# Nanobody design against a winged helix-turn-helix regulator

The target is a winged helix-turn-helix transcriptional regulator from Planctomycetota, possibly just one domain of it.

Target sequence: MVKAPDSLLPTERLEEAALVMRVMAHPHRLRICELLLRERISVNEIAEHLGIPSNATSQHLGIMKAYGILGSEREGKTVYYRVISPQPAWVLACIRTHMPAQAGSAPSATGGSSLAPAGAAPPPTGG

Starting nanobody, numbered sequentially along the chain: EVQLVESGGGVVQPGGSLRLSCVASRIDVRFYLMAWYRQTPGNQRDWLATINPFGDIKYADSVKGRFTVSRDNAKNTVYLQMNSLRPEDTALYYCRDQGAGYWGQGTLVTVSS

Backbone model:
Amino acid sequence: MVKAPDSLLPTERLEEAALVMRVMAHPHRLRICELLLRERISVNEIAEHLGIPSNATSQHLGIMKAYGILGSEREGKTVYYRVISPQPAWVLACIRTHMPAQAGSAPSATGGSSLAPAGAAPPPTGG
Amino acid sequence: EVQLVESGGGVVQPGGSLRLSCVASRIDVRFYLMAWYRQTPGNQRDWLATINPFGDIKYADSVKGRFTVSRDNAKNTVYLQMNSLRPEDTALYYCRDQGAGYWGQGTLVTVSS
Repeated sequence: MVKAPDSLLPTERLEEAALVMRVMAHPHRLRICELLLRERISVNEIAEHLGIPSNATSQHLGIMKAYGILGSEREGKTVYYRVISPQPAWVLACIRTHMPAQAGSAPSATGGSSLAPAGAAPPPTGG
Repeated sequence: EVQLVESGGGVVQPGGSLRLSCVASRIDVRFYLMAWYRQTPGNQRDWLATINPFGDIKYADSVKGRFTVSRDNAKNTVYLQMNSLRPEDTALYYCRDQGAGYWGQGTLVTVSS
């Protein structure tokens, strides 16, 4: 990890980051990004992972899509969402490093499964 | 715009090996769900393998144990090492930024005796 330079970041960069942070500041939205970065799954499958109704799941997905975090793609009658920006991976990597699955673990030594998405990614379909 | 360029395809005999490369521009392969697919004429693209930003790798059963995915962050490149190739592996091979849905143009692999 390269150390940050001494100069301040441009205000425009902070405004962009703050927007992403506001959109991702929900545990369900963080989980959605985690799942979609691991596997290609449907809205119903996401809802099952979250333990909430599909309509509530769709509202989260729509918000993240409106703000450019997610995109969507139709395959047959099913709509799939995907992460189209790098920021969710940055945020989740930071979380995995500094908020490890096992309390008391050193952040860099984390091997826990608490932020783990569902198992192996499903076979992705062509777009 | 994002571009993915596959290379390393060619003609090999059954039992042979090839290493495919996917060089990305305008995205950092570390931060996206990257995948390999293949396509035979008249068929849809079949998923082969995925490498995610967390370092997890998953394979389709048809290639598990024969194909290996790796990533070279310095070269912004994802690799598919294909061993013990069979005639049914003959296909056009694609990499994909699964997160954003971008496809490469493909590299042809022909396995023939």

Every structure and binding outcome here is a computed prediction, and none is a measurement.

## Round 1

How does binding shift, if at all, when the binder takes N52→E, Q98→M and G99→R? It is predicted to shift downward. CDR2 gains a negative charge, while CDR3 trades an amide for a greasy chain and a flexible glycine for a bulky cation. Neither this variant nor the start can be placed reliably on the target, so no contact explains the decline. The start remains the running best.

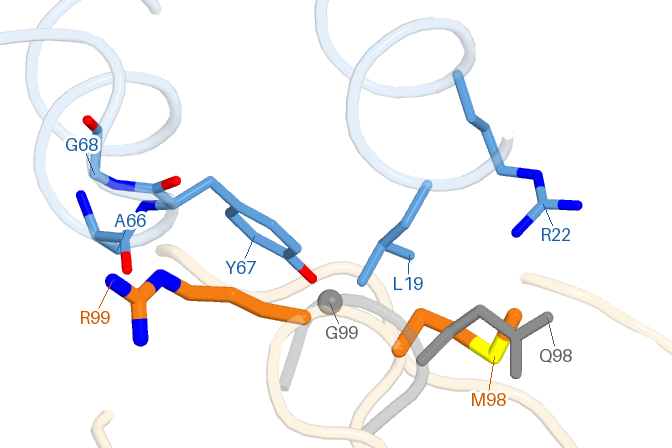
G99→R and Q98→M with target L19, R22 and Y67, the old binder overlaid on the new pose; old side chains are gray, new ones orange and target residues blue. The close-ups each come from a single predicted structure, whose polar contacts are dashed; some don't hold up in repeat predictions, and the text doesn't count them.

## Round 2

Is binding lost with L33→A in the binder's CDR1? Yes, predicted binding declines. Alanine cuts leucine back to a methyl group, removing hydrophobic surface and adding no polar group. The pose stays uncertain, so we cannot say what that surface might have touched.

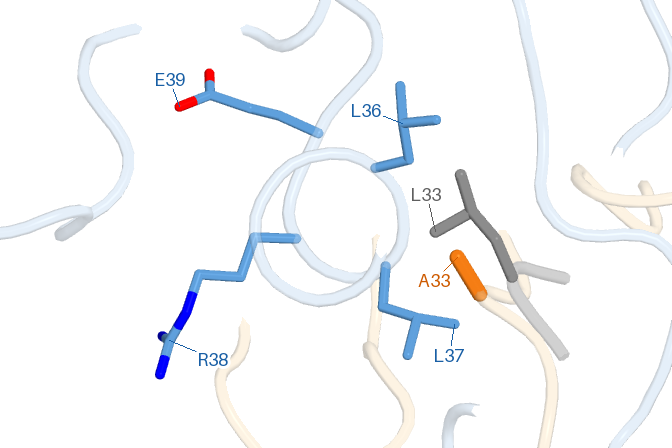
L33→A with target L36, L37, R38 and E39.

## Round 3

Do F31→Y, L33→I and F54→L weaken the interaction? Yes, the modelled interaction weakens. These are conservative swaps on the binder: an added hydroxyl and a shifted branch in CDR1, and an aliphatic chain for a ring in CDR2. They yield no dependable interface, and their effects cannot be separated.

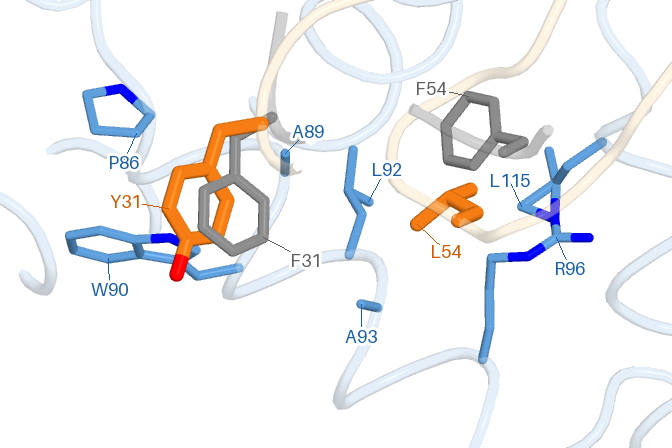
F54→L and F31→Y with target P86, A89, W90, L92 and R96.

## Round 4

Assume F54→D is introduced in the binder's CDR2. Is binding predicted to drop? Yes, it is. A large hydrophobic ring becomes a small carboxylate, which is costly to bury without a partner. That could matter here, though the docking is too doubtful to show it.

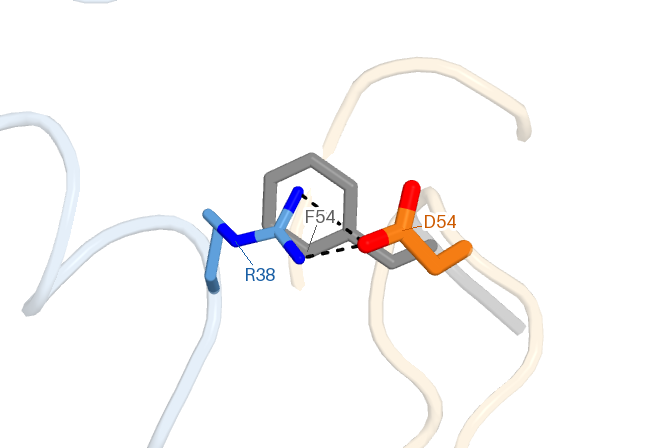
F54→D with target R38, the old binder overlaid on the new pose.

## Round 5

Which way does binding move with Y32→H in the binder's CDR1? The prediction moves downward. Histidine keeps an aromatic ring, but a smaller and more polar one. With no settled pose for either version, the cause stays open.

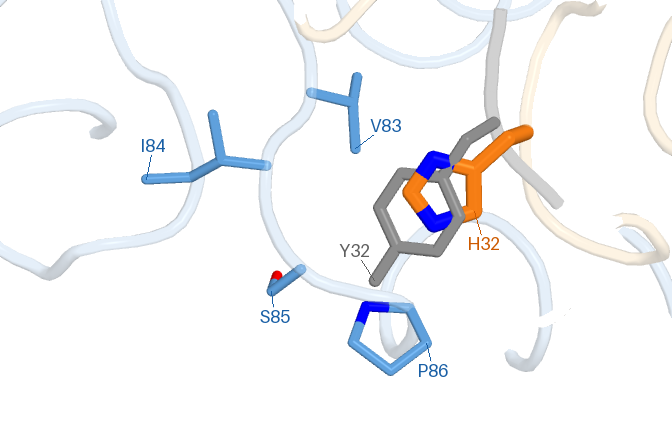
Y32→H with target V83, I84, S85 and P86.

## Round 6

Do we lose binding with Y32→L, D56→T and G101→S? Yes, computed binding falls. The binder gives up a ring in CDR1 and a negative charge in CDR2, and gains a small polar side chain in CDR3. No trustworthy contacts emerge to single out a cause.

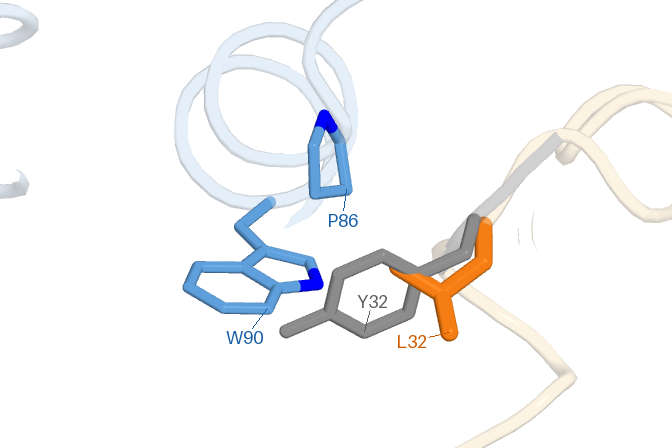
Y32→L with target P86 and W90, the old binder overlaid on the new pose.

## Round 7

Is the interaction weakened by L33→N, N52→I and G101→Q? Yes, it is expected to weaken. The binder's position 33 turns polar, 52 turns hydrophobic, and 101 acquires an amide able to form hydrogen bonds. Placement is still unresolved, and the result speaks only to the combination.

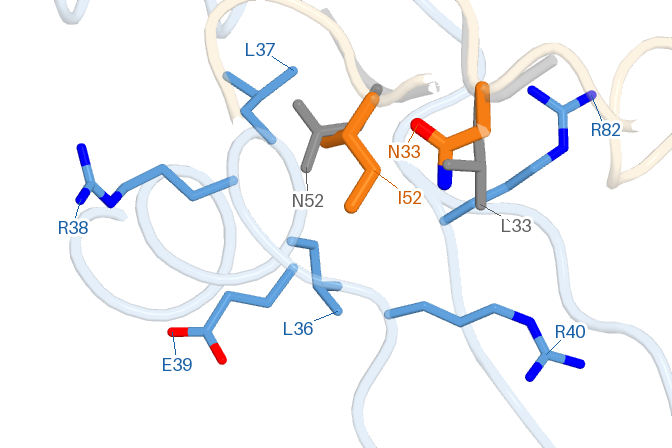
L33→N and N52→I with target L37, R38, E39 and R82, the old binder overlaid on the new pose.

## Round 8

Suppose the binder carries F54→Y, G99→D and G101→D. Should binding drop? Yes, a drop is predicted. The CDR2 ring gains a hydroxyl, and CDR3 exchanges its glycines for acids. Replacing glycine restricts the shapes a loop can adopt, but there is no firm pose against which to check that idea.

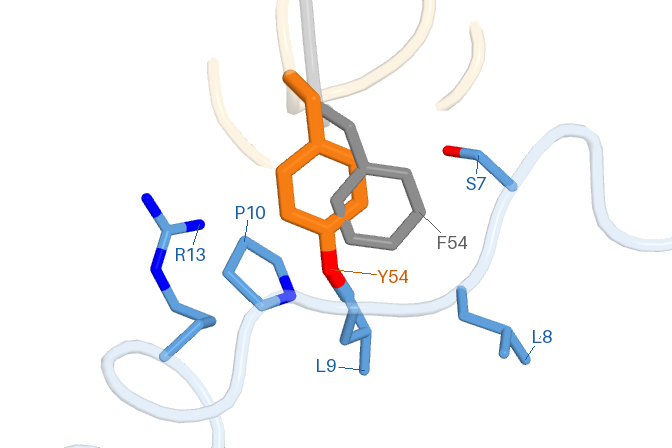
F54→Y with target L8, L9, P10 and R13, the old binder overlaid on the new pose.

## Round 9

Can you say how binding shifts with Y32→L and K58→Y? It shifts downward in the model. The binder loses an aromatic ring in CDR1 and gains one in CDR2, at the price of a positive charge. Where either residue meets the target remains unclear.

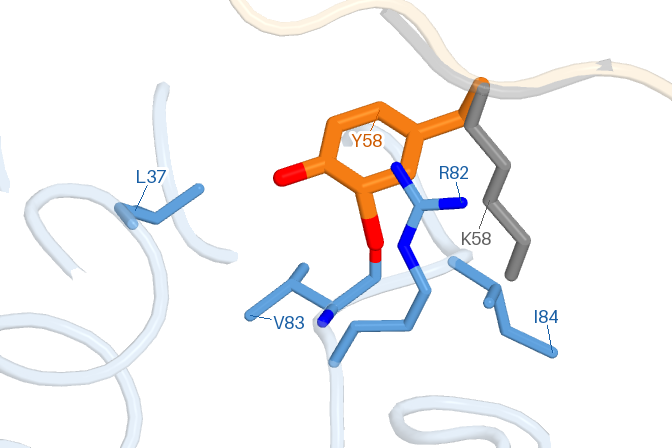
K58→Y with target L37, R82, V83 and I84, the old binder overlaid on the new pose.

## Round 10

Is binding lost with P53→V, F54→Q and A100→Q? Yes, it is predicted to decline. The binder's CDR2 loses both proline's backbone constraint and its neighbor's hydrophobic ring, while CDR3 gains a longer polar chain. The complex is too ill-defined to tell which matters.

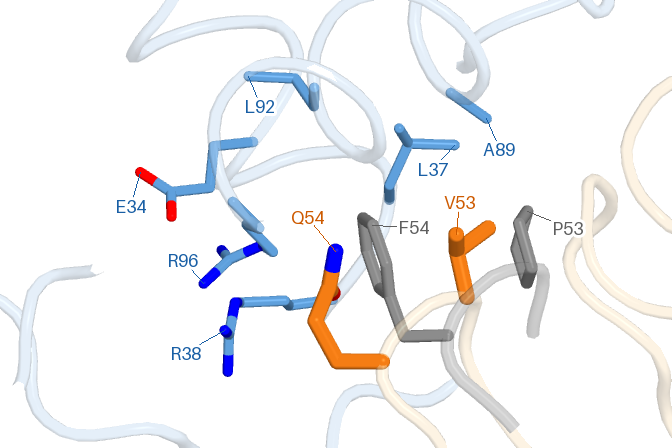
F54→Q and P53→V with target E34, L37, R38, A89 and L92.

## Round 11

Do N52→W, F54→N and A100→E loosen the interaction? Yes, the computed interaction is weaker. In effect, the binder's aromatic bulk moves from position 54 to 52, and CDR3 picks up an acid. Relocating the ring brings no convincing binding mode.

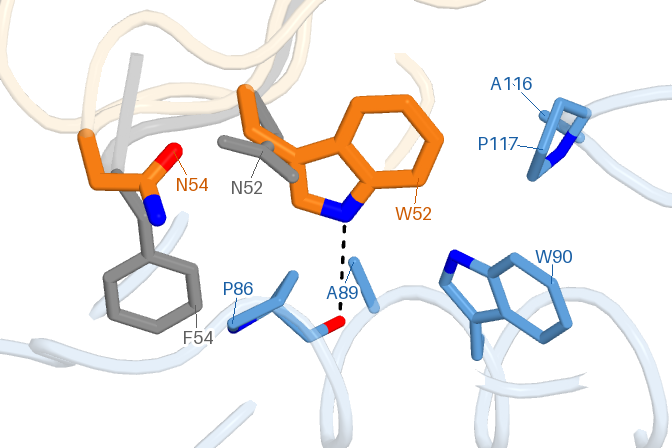
F54→N and N52→W with target P86, A89 and W90, the old binder overlaid on the new pose.

## Round 12

Assume F54→L is introduced, this time alone. Is binding predicted to drop? Yes, it drops. Leucine keeps this binder position hydrophobic but is smaller and lacks a flat face. Greasiness alone apparently cannot replace phenylalanine, although the uncertain pose offers no structural confirmation.

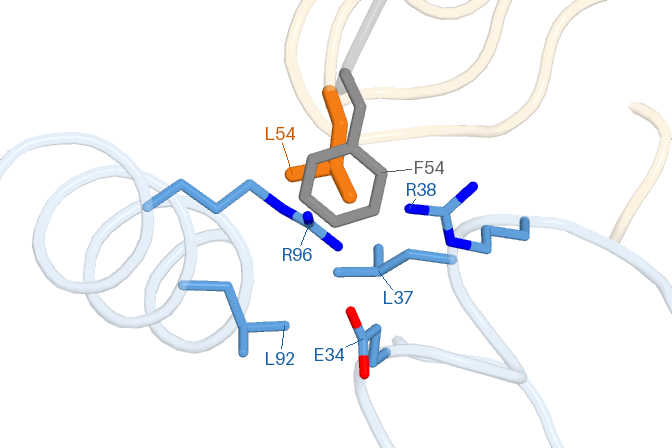
F54→L with target E34, L37, R38, L92 and R96.

## Round 13

How does binding respond to L33→E with K58→H? The predicted shift is downward. Both changes make the binder more negative, adding an acid to CDR1 and replacing a CDR2 cation with a mostly neutral ring. Without a credible docking, we cannot tell whether charge is responsible.

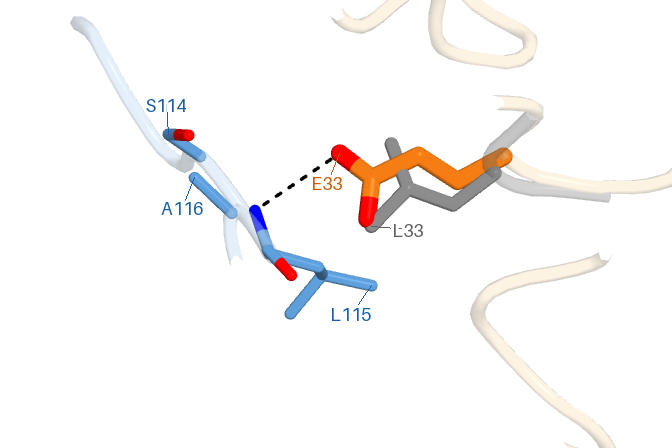
L33→E with target S114, L115 and A116, the old binder overlaid on the new pose.

## Round 14

Do Y32→A, P53→L and G101→I cost binding? Yes, modelled binding declines. The binder's CDR1 is stripped of a ring, and branched hydrophobic chains replace the proline and glycine that may help shape CDR2 and CDR3. There are again no reliable contacts to interpret.

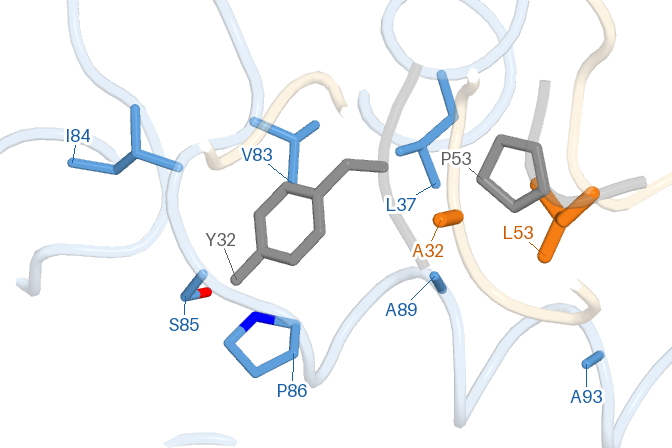
P53→L and Y32→A with target L37, I84, S85, P86 and A89.

## Round 15

Does the interaction weaken with F54→E, G99→Y and A100→V? Yes, it weakens in the prediction. An acid replaces the binder's CDR2 ring, and CDR3 grows bulkier and more hydrophobic. The variant finds no clear seat on the target, and the start is still the running best.

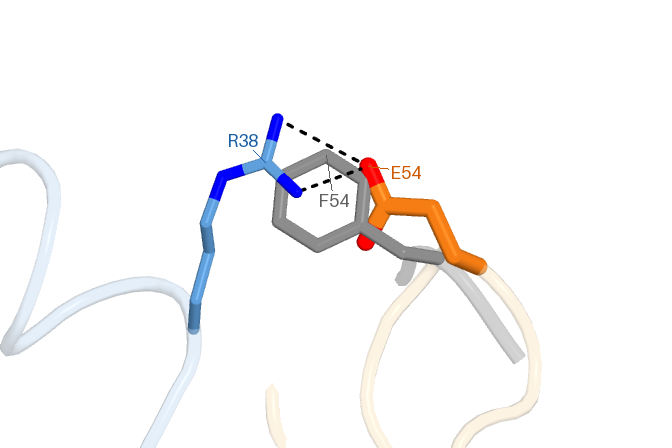
F54→E with target R38, the old binder overlaid on the new pose.

## Round 16

Suppose L33→R is introduced in the binder's CDR1. Is binding predicted to drop? No, it is predicted to rise by a large margin, and this design becomes the running best.

With leucine, the binder has no well-defined position. With arginine it does: R33 lies against target L37 and hydrogen-bonds to the backbone of L37 and R38, at the end of a helix. Backbone carbonyls at a helix's C-terminal end lack their usual partners, and arginine offers both reach and hydrogen-bond donors. That probably explains the gain. Alanine, isoleucine and glutamate have no such side-chain donors and asparagine is much shorter, though only alanine was tried alone.

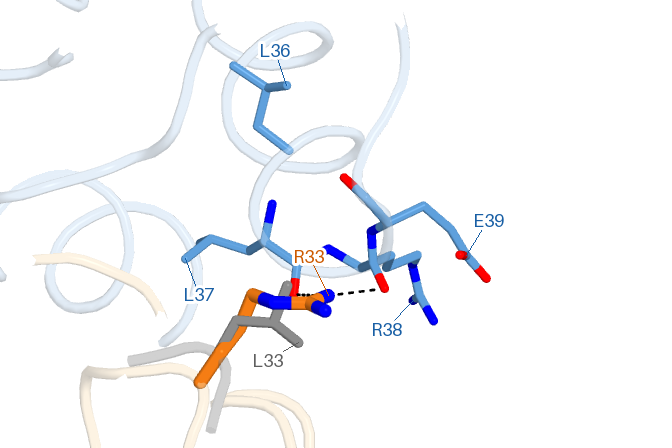
L33→R with target L36, L37, R38 and E39.

## Round 17

How does binding shift when Y32→M, F54→Y and K58→Q are added to the running best? It is predicted to shift downward, so none is kept.

In the binder's CDR1, M32 rests on target S85 and P86 just as Y32 does. In CDR2, F54 nestles among target E34, L37, R38, L92 and R96. Y54 adds a hydrogen bond to the E34 backbone but loses contact with L92. Binder K58 forms a salt bridge with target E39, which neutral Q58 only grazes.

The pose also moves, and binder N52 now touches target R38 and hydrogen-bonds to its backbone. The lost charge pair and hydrophobic contact may outweigh the new bonds, but we cannot apportion the decline among the changes.

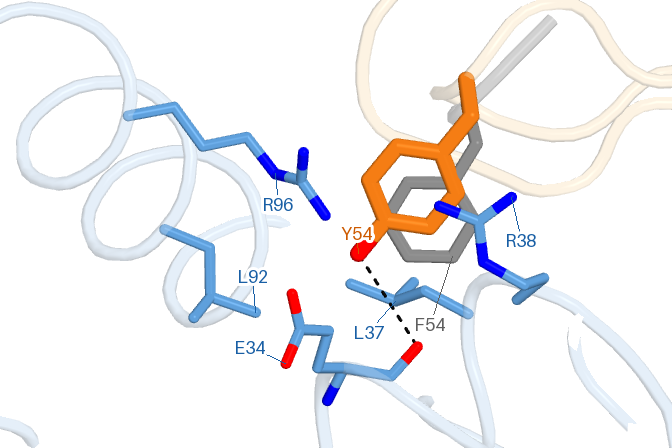
F54→Y with target E34, L37, R38, L92 and R96, the old binder overlaid on the new pose.

## Round 18

Is binding lost with F31→Y, Y32→W and G101→Q? No, predicted binding is gained, and all three pass into the running best.

Binder Y31 keeps phenylalanine's contacts with A89 and W90 on a target helix, while letting go of P86. The larger ring of binder W32 still covers target S85 and P86 and extends to I84 in the adjoining loop. In CDR3, G101 has no lasting contact, whereas Q101 leans on target R82, in a strand, and hydrogen-bonds to it. Binder N52 also gains a hydrogen bond to the target's R38 backbone.

Broader coverage plausibly helps, but no single change can claim the credit. F31→Y and G101→Q each appeared earlier in losing combinations without R33, so a group's result need not hold for each member.

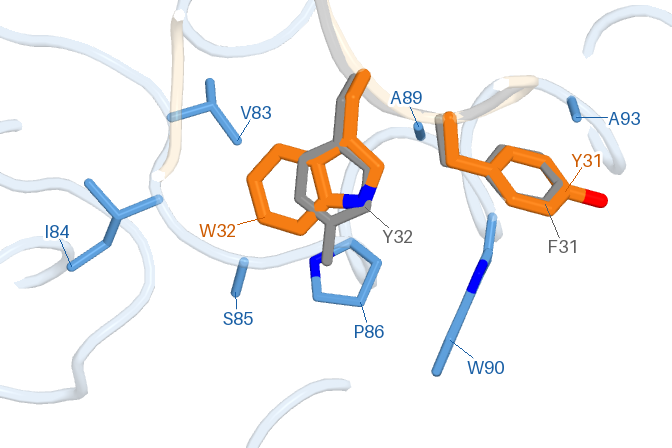
F31→Y and Y32→W with target I84, S85, P86, A89 and W90, the old binder overlaid on the new pose.

## Round 19

Do T50→V and D56→E in the binder's CDR2 weaken the interaction? No, the modelled interaction tightens, and both are kept.

Binder D56 only brushes target R38. E56 carries the same charge one methylene farther out and forms a salt bridge with it. Position 50 makes no persistent target contact as threonine or valine, so any effect there is presumably indirect. Meanwhile, binder R33 loses a contact with target E39, and binder N52 loses its hydrogen bond to the R38 backbone. The salt bridge is the likeliest source of the gain, though D56→E is never tested alone.

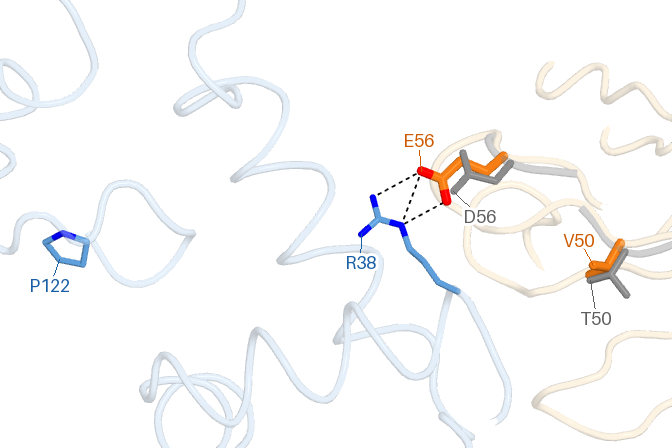
D56→E and T50→V with target R38 and P122.

## What the target wants

The best design overall combines F31→Y, Y32→W, L33→R, T50→V, D56→E and G101→Q. Its predicted binding is far better than the start's, and its interface is modelled with confidence.

Final sequence: EVQLVESGGGVVQPGGSLRLSCVASRIDVRYWRMAWYRQTPGNQRDWLAVINPFGEIKYADSVKGRFTVSRDNAKNTVYLQMNSLRPEDTALYYCRDQGAQYWGQGTLVTVSS

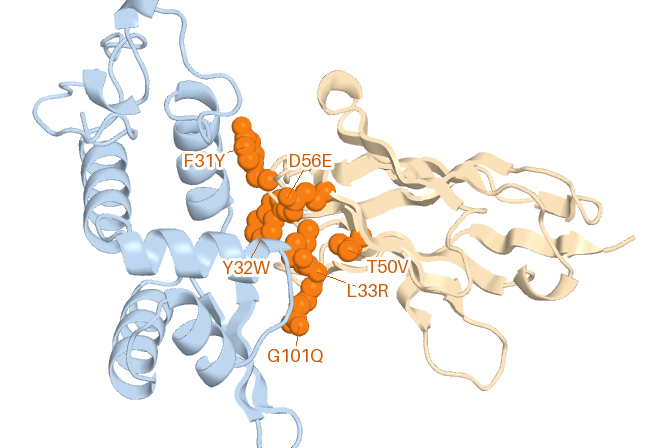
The final complex, with the target pale blue, the binder pale orange and side chains that differ from the start as orange spheres.

Above all, the predictions favor arginine at binder position 33, a long hydrogen-bond donor that reaches the backbone of target L37 and R38. It is the only improvement isolated to a single change.

Around it they favor rings. Binder Y31 meets target A89 and W90, and binder W32 spans target I84 to P86. Binder P53 sits against target L37 and A89, while binder F54 contacts target E34, L37, R38, L92 and R96.

The polar contacts appear to need reach: glutamate at binder position 56 for target R38, and glutamine at 101 to hydrogen-bond with target E73 and R82. Binder G99 also bonds to target R82, through its backbone.

The predictions discourage short or purely hydrophobic residues at binder position 33, smaller side chains at 32, and replacing P53, F54, K58 or G99. Those warnings are tentative, because most come from grouped changes or from designs whose position on the target is uncertain.